A cupin domain is built largely from β-strands, and a binder approaching one has a chemical trade to make. Every backbone amide or charged group that it takes out of water needs a new partner, and the side chains around them still have to fit. The target here was the sugar 3,4-ketoisomerase QdtA cupin domain-containing protein from Treponema, and the binder was a 76-residue miniprotein. All the structures and binding outcomes below came from computational prediction, and none was measured.

Target sequence: MNIIKLPKITDTRGSLSYLESNRHVPFIIASVKLLPVKIETEKYLFRNNNADFLLLPLCGIFKLAEKNAETEYIADEADKGIHVSKKDFSISGFTENTVILILCSKPDFNVRLEL

Starting binder sequence: EPRSRRLRVFIYIAPNTGNVIFTVMRNDEQGNPRVLAQARRPGAPDLTPEEEAEAERREERASRERAREAMERRRQ

Folding the sequences together gives this model.
Amino acid sequence: MNIIKLPKITDTRGSLSYLESNRHVPFIIASVKLLPVKIETEKYLFRNNNADFLLLPLCGIFKLAEKNAETEYIADEADKGIHVSKKDFSISGFTENTVILILCSKPDFNVRLEL
Amino acid sequence: EPRSRRLRVFIYIAPNTGNVIFTVMRNDEQGNPRVLAQARRPGAPDLTPEEEAEAERREERASRERAREAMERRRQ
Repeated sequence: MNIIKLPKITDTRGSLSYLESNRHVPFIIASVKLLPVKIETEKYLFRNNNADFLLLPLCGIFKLAEKNAETEYIADEADKGIHVSKKDFSISGFTENTVILILCSKPDFNVRLEL
Repeated sequence: EPRSRRLRVFIYIAPNTGNVIFTVMRNDEQGNPRVLAQARRPGAPDLTPEEEAEAERREERASRERAREAMERRRQ
């Protein structure tokens, strides 16, 4: 997995970040989903998608672990996304009101939750 | 798909409140930009009309700059 820092233009009127396929992410964005983490969810499993993903913590924090990886990454900055390329992974370690923006290289994808 | 038909994602953060809007857009077949989805953080207060207008202005500016850069790339 790779960390992708988004371009951000900041001035007195606010900040704008933007993402474009094959420019800021190394894949074509085919779908975008907002994931407000459900109460008491311990983990979401992204399995058998064979797709590229970028996950951003719009609110709160989450941890990401690729299948068979020994280490977890903590996502806690909204302008730093985690790119996972065609591997299974899970997300966990949510804080109160965690909201995750998910970009995917396929028009639809599978995610399963564990309570 | 042509580059103009690909999804673009914008994340606007308001300066005083930290309110966030994200916007997903794509050009239609005539080349006009269309907003496909827009959302805010759950539980955040509504943006003021001024914040919404500023987000829209910045998104339009970014779209024009992207078009200009694409034209420059084709010349090279």

Each design was made from the best sequence so far, which I call the template, and compared with it. Mutations always refer to the binder. The starting template could not be placed on the target with any confidence.

Where V24D was made, the binder's predicted affinity slipped. Position 24 lay in the second strand, and neither version docked reliably, so there were no contacts to compare. Aspartate is a poor strand former and is costly to bury, either of which could have mattered. Val24 stayed.

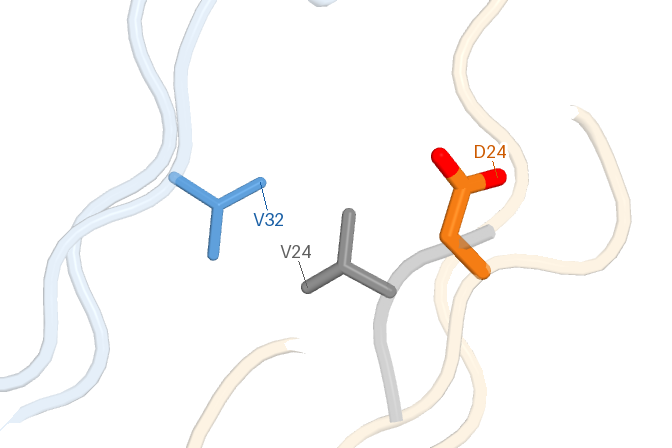
V24D beside target Val32, with the old side chain in gray, the new one in orange and target residues in blue. Only one of the repeated predictions is pictured each time, with dashes for its possible hydrogen bonds; the discussion ignores those that don't recur across predictions.

The R40P variant was a weaker binder than the template in the prediction, and was dropped. Its placement was as uncertain as before. Proline removes a backbone NH and restricts the chain's geometry, so it may have disturbed the binder's third strand.

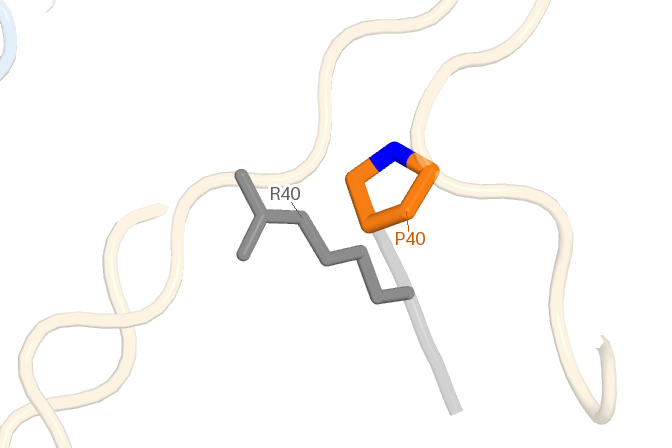
R40P, with the old binder laid onto the new pose and no target residue near enough to draw.

As a result of R58Y, computed affinity was neither gained nor lost. Exchanging a positive charge on the binder's helix for an aromatic ring left the complex undefined, and the template kept Arg58.

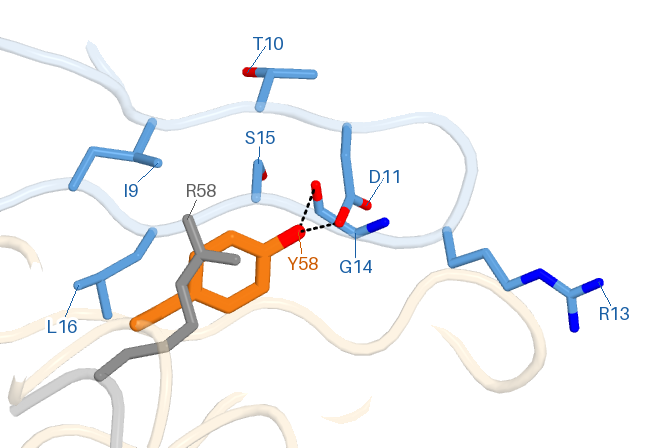
R58Y with target Ile9, Asp11, Arg13, Leu16 and their neighbors.

Predicted affinity following N32R was maintained at the template's level. A longer, positively charged side chain in the third strand produced no dependable binding mode, and it was not carried forward.

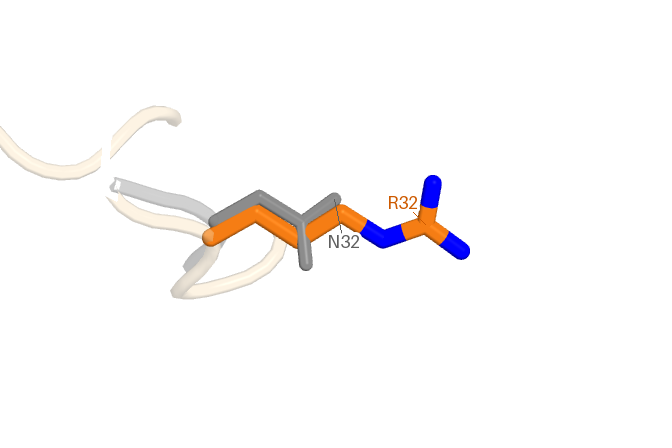
N32R, with no target residue within drawing distance.

Variant R58E/R66M, modelled against the target, showed no change in affinity. Two helix arginines were replaced, one by an acid and one by a flexible hydrophobic residue. Shedding that much positive charge still did not settle the binder onto the target, and the template stood.

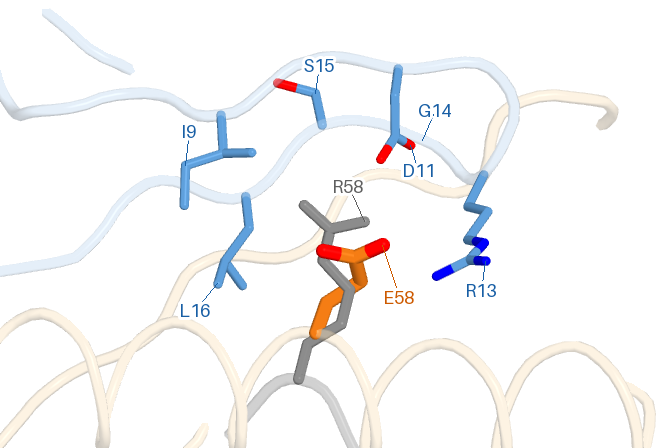
R58E with target Ile9, Asp11 and Arg13 through Leu16.

P42R/R58E was predicted to be a wash. This design replaced a loop proline with arginine and repeated the charge reversal on the helix. With no trustworthy pose before or after, neither position could be assigned a role, and neither mutation was kept.

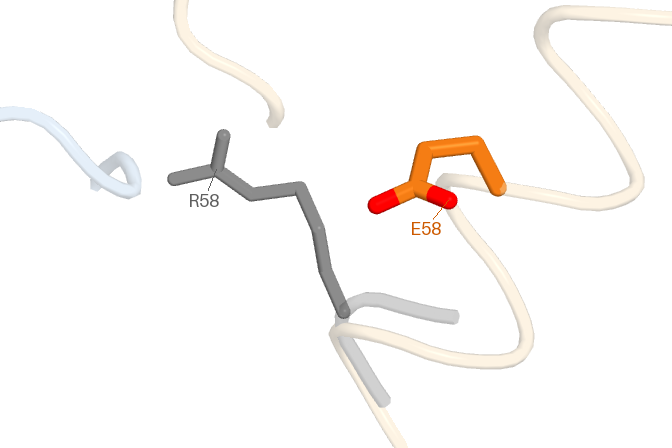
R58E, with the old binder superimposed on the new pose and no target residue close enough to show.

Where V24A/R40K was made, modelled affinity was preserved. Neither Ala24 in the second strand nor Lys40 in the third touched the target consistently, and the pair was set aside. Compared with the earlier aspartate and proline, these milder substitutions suggested that the losses came from the residues introduced more than from those removed.

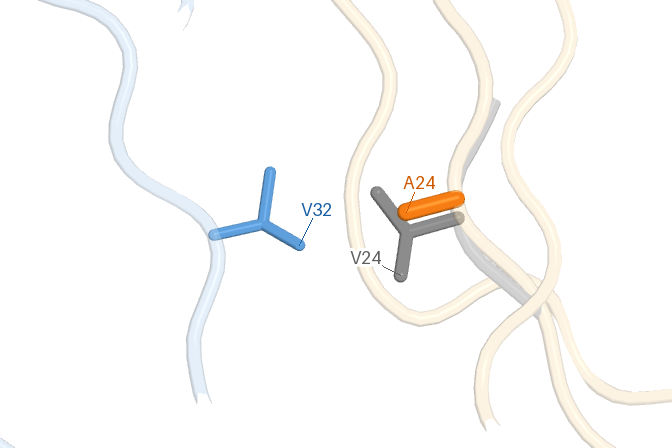
V24A shown with target Val32.

The Y12F/E69D variant was no different from the template in predicted binding. It removed a hydroxyl from the first strand and shortened an acidic side chain on the helix. Both changes were conservative, the docking remained uncertain, and neither was retained.

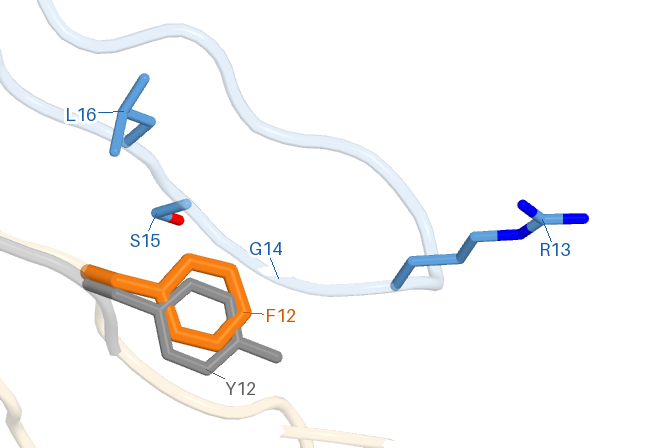
Y12F with target Arg13, Gly14, Ser15 and Leu16.

R66D brought neither a gain nor a loss in computed affinity. Whereas Arg66 on the helix had no assignable partners, Asp66 lay against target Tyr18 and hydrogen-bonded to it. It also sat close to target Glu20, so repulsion between the acids may have offset the new bond. The template was unchanged.

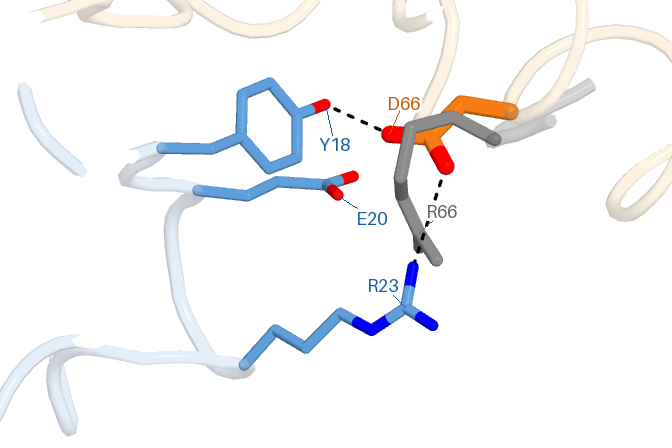
R66D with target Tyr18, Glu20 and Arg23.

Predicted affinity following L7F/F10L decreased relative to the template. The binder gained an aromatic ring at loop position 7 and lost one at position 10 in the first strand. No reliable pose explained the loss, and it could not be pinned on either mutation alone. Both were discarded.

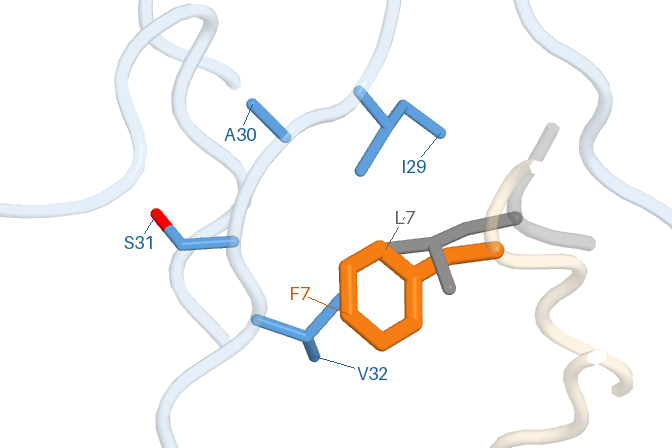
L7F with target Ile29, Ala30, Ser31 and Val32.

Variant R6W showed no change in modelled affinity. The original loop arginine had no defined contacts, while Trp6 rested against target Ser21, Asn22 and Ile28. A large ring on this partly polar patch apparently added little, and Arg6 was retained.

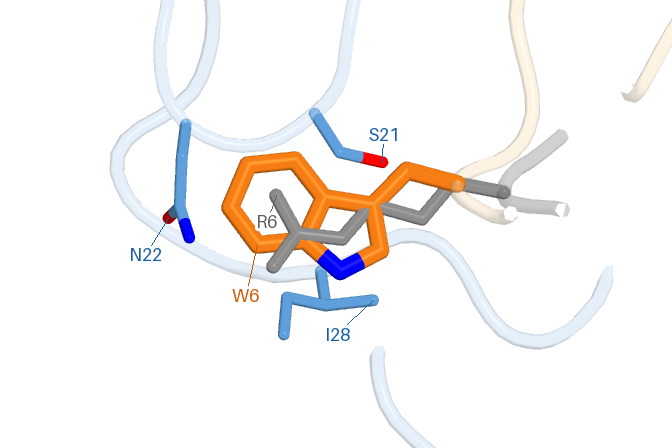
R6W with target Ser21, Asn22 and Ile28.

R41I/R66M was predicted to be a large improvement, and it became the template. Where there had been no credible pose, both new side chains now had clear partners. Ile41, in the third strand, packed against target Leu58 and Val99. Met66, on the helix, lay across target Ile9 and the stretch from Arg13 through Leu16.

The chemistry made sense at both sites. Leucine and valine offer an arginine's charge no compensation, whereas isoleucine suits both that surface and a β-strand. Methionine can bend to cover an uneven patch of aliphatic side chains and backbone. Since R66M had made no difference alongside R58E, methionine alone was probably insufficient. R41I was never tried by itself, though, so the credit belongs to the pair.

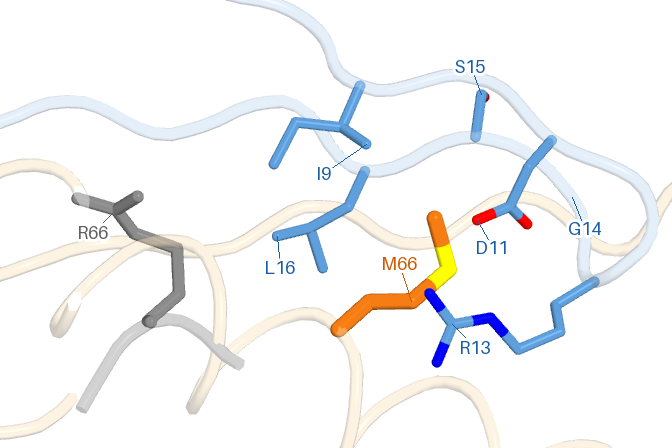
R66M with target Ile9, Asp11 and Arg13 through Leu16, the old binder laid onto the new pose.

Where I11V was made on this template, predicted affinity fell, so Ile11 stayed. Both residues made a backbone hydrogen bond from the first strand to target Ser17, and both touched target Leu58. Elsewhere, binder Arg8 lost its salt bridge to target Glu20, and binder Phe22 lost contact with target Leu58. Removing a single carbon may have loosened the surrounding packing, but the contacts at position 11 itself did not explain the result.

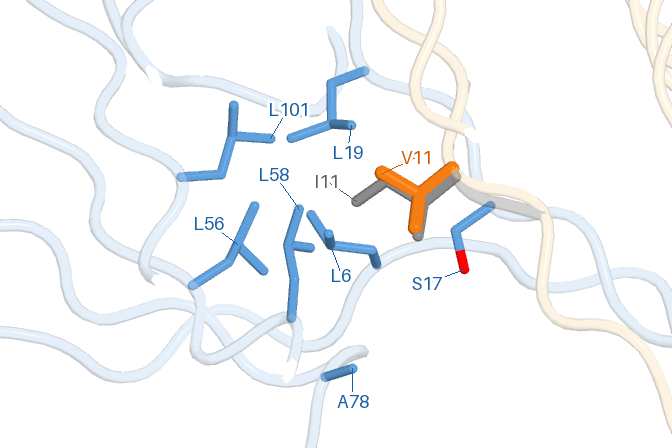
I11V among target Leu6, Ser17, Leu19, Leu56, Leu58, Ala78 and Leu101.

The F22V/I41A variant was a far weaker binder than the template by prediction, and was rejected. Phe22, in the second strand, had reached target Leu34, Leu58 and Leu101, but valine reached only Leu101. Ala41 gave up the isoleucine's contacts with target Leu58 and Val99 and merely grazed Cys59.

The wider interface shifted too. Binder Pro42 met target Pro36 and Val99, and binder Glu54 met target Arg13. Meanwhile, that arginine lost its contact with binder Ala62 and its salt bridge with binder Glu65, and the bridge from binder Arg8 to target Glu20 broke. The likeliest cause was that two smaller side chains left the hydrophobic face poorly covered, although their shares could not be separated.

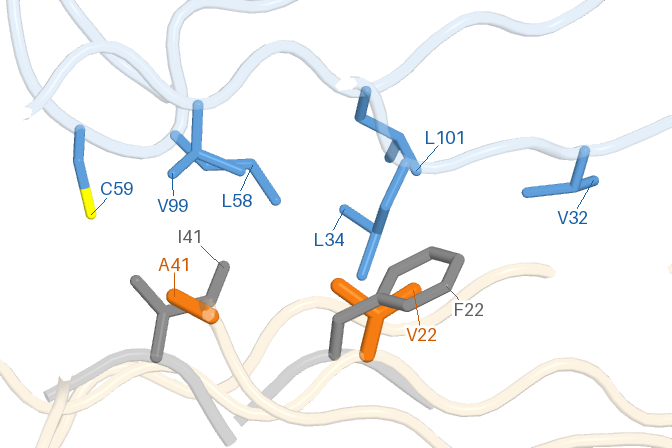
F22V/I41A with target Val32, Leu34, Leu58, Cys59, Val99 and Leu101.

As a result of Y12F, expected affinity was neither gained nor lost. Tyr12, in the first strand, had hydrogen-bonded to the backbone of target Arg13. Phe12 leaned on target Arg13 and Gly14 instead, and binder Arg74 picked up packing against target Glu20. The hydrogen bond seemed dispensable, or else the new packing made up for it. The template kept tyrosine.

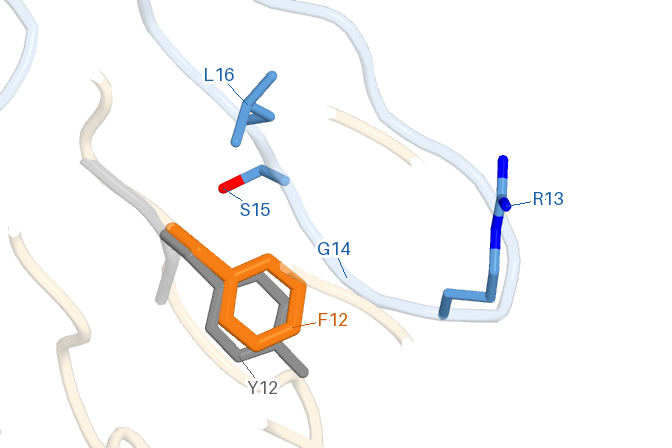
Y12F beside the target segment from Arg13 to Leu16.

Computed affinity following R8L was maintained. Leucine at this first-strand position still lay against target Glu20 but could not form the arginine's salt bridge. Ion pairs near solvent often yield little net energy, because both partners are already well hydrated when apart, and that may have applied here. Arg8 remained.

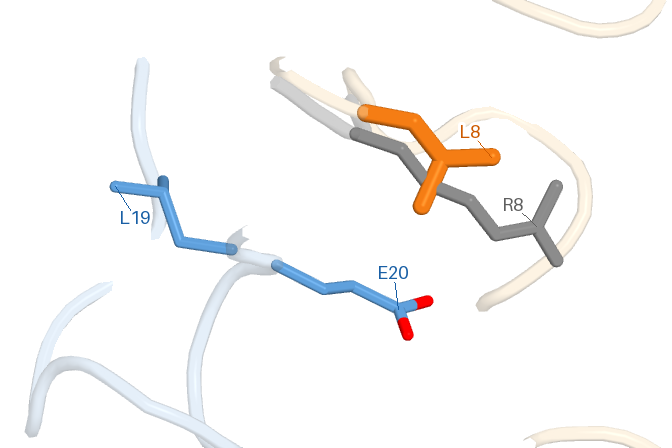
R8L with target Leu19 and Glu20.

Variant R74L, modelled against the target, showed a gain in affinity and became the template. Near the end of the helix, Arg74 had formed a salt bridge with target Glu20 while pressing against the like-charged target Arg23. Leu74 packed against target Tyr18 and hydrogen-bonded to Arg23 through its backbone.

The binder's N-terminal loop also gained hydrogen bonds, from Arg6 to the backbone of target Asn22 and between the backbones of Leu7 and target Ser21. Relief of the repulsion, nonpolar contact with the tyrosine and a better-seated loop plausibly outweighed the lost salt bridge.

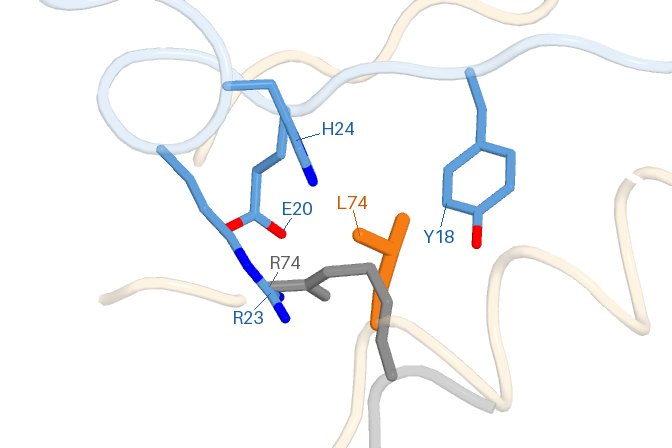
R74L with target Tyr18, Glu20, Arg23 and His24.

I11Y/M66S was predicted to be a setback and was not kept. Tyr11 preserved the backbone bond to target Ser17 and the contact with Leu58. It also packed against target Leu6, Ser17, Ala78 and Leu101 and hydrogen-bonded to the Ala78 backbone. Ser66, however, retained only target Leu16 from the methionine's broad footprint.

Binder Tyr12 gained contacts with target Gly14 through Leu16, but the loop's bonds to target Ser21 and Asn22 disappeared, as did the contact between binder Phe22 and target Leu58. Losing the methionine's coverage could have caused the decline, and so could crowding by the new tyrosine. This design did not distinguish them.

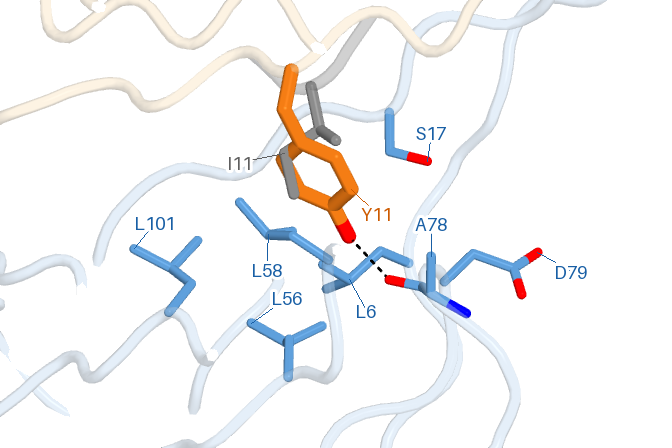
I11Y with target Leu6, Ser17, Leu56, Leu58, Ala78, Asp79 and Leu101.

Where I11V was made on the template carrying Leu74, predicted affinity was preserved. Valine again kept the backbone bond to target Ser17 and the contact with Leu58, while binder Phe22 again lost touch with Leu58. The salt bridge from binder Arg8 survived this time, but R8L had suggested that it mattered little. Perhaps the extra anchoring that came with Leu74 made the smaller residue tolerable, though the contacts did not settle this. Ile11 stayed.

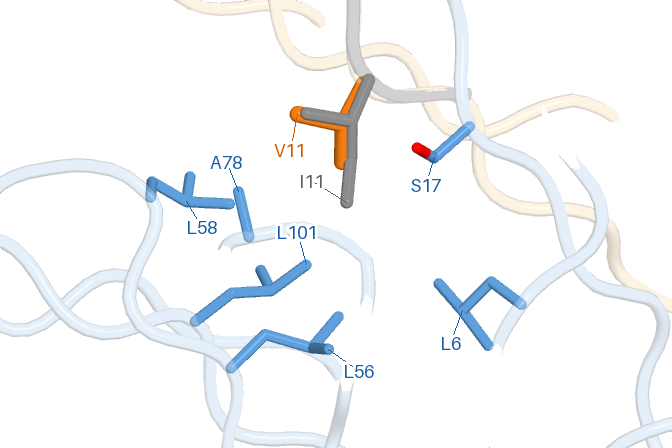
I11V with target Leu6, Ser17, Leu56, Leu58, Ala78 and Leu101.

The best design overall was R41I/R66M/R74L, which had a confidently modelled interface and was predicted to bind far better than the start.

Its sequence: EPRSRRLRVFIYIAPNTGNVIFTVMRNDEQGNPRVLAQARIPGAPDLTPEEEAEAERREERASREMAREAMERLRQ

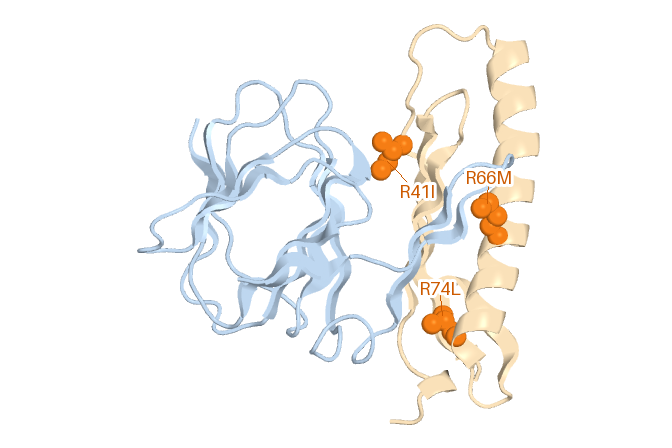
The whole final complex, with the target in pale blue, the binder in pale orange and the side chains that differ from the start as orange spheres.

For this target, the predictions favored a binder that paired with its backbone and covered the adjoining hydrophobic face. Binder Leu7, Val9, Ile11 and Ile13 made backbone hydrogen bonds to target Ser21, Leu19, Ser17 and Ser15, respectively. Binder Phe22, Val24 and Ile41 together covered target Val32, Leu34, Leu58, Val99 and Leu101. The preferred combination was an aromatic residue at 22 and a branched aliphatic one at 41, with isoleucine the safer choice at 11.

On the helix, the predictions favored a long, flexible nonpolar residue at 66, facing target Ile9 and Leu16, and leucine at 74, facing target Tyr18. Binder Glu65 and Glu69 paired with target Arg13, and binder Arg3, Arg6 and Arg8 with target Glu20, although no individual salt bridge was shown to be essential. Position 8 tolerated leucine, and position 12 tolerated phenylalanine.

The predictions argued against keeping arginines at both 41 and 66, placing a positive charge at 74 beside target Arg23, shrinking 22 and 41 together, and combining tyrosine at 11 with serine at 66. Aspartate at 24, proline at 40 and L7F/F10L were also disfavored, though only on a template whose pose was uncertain.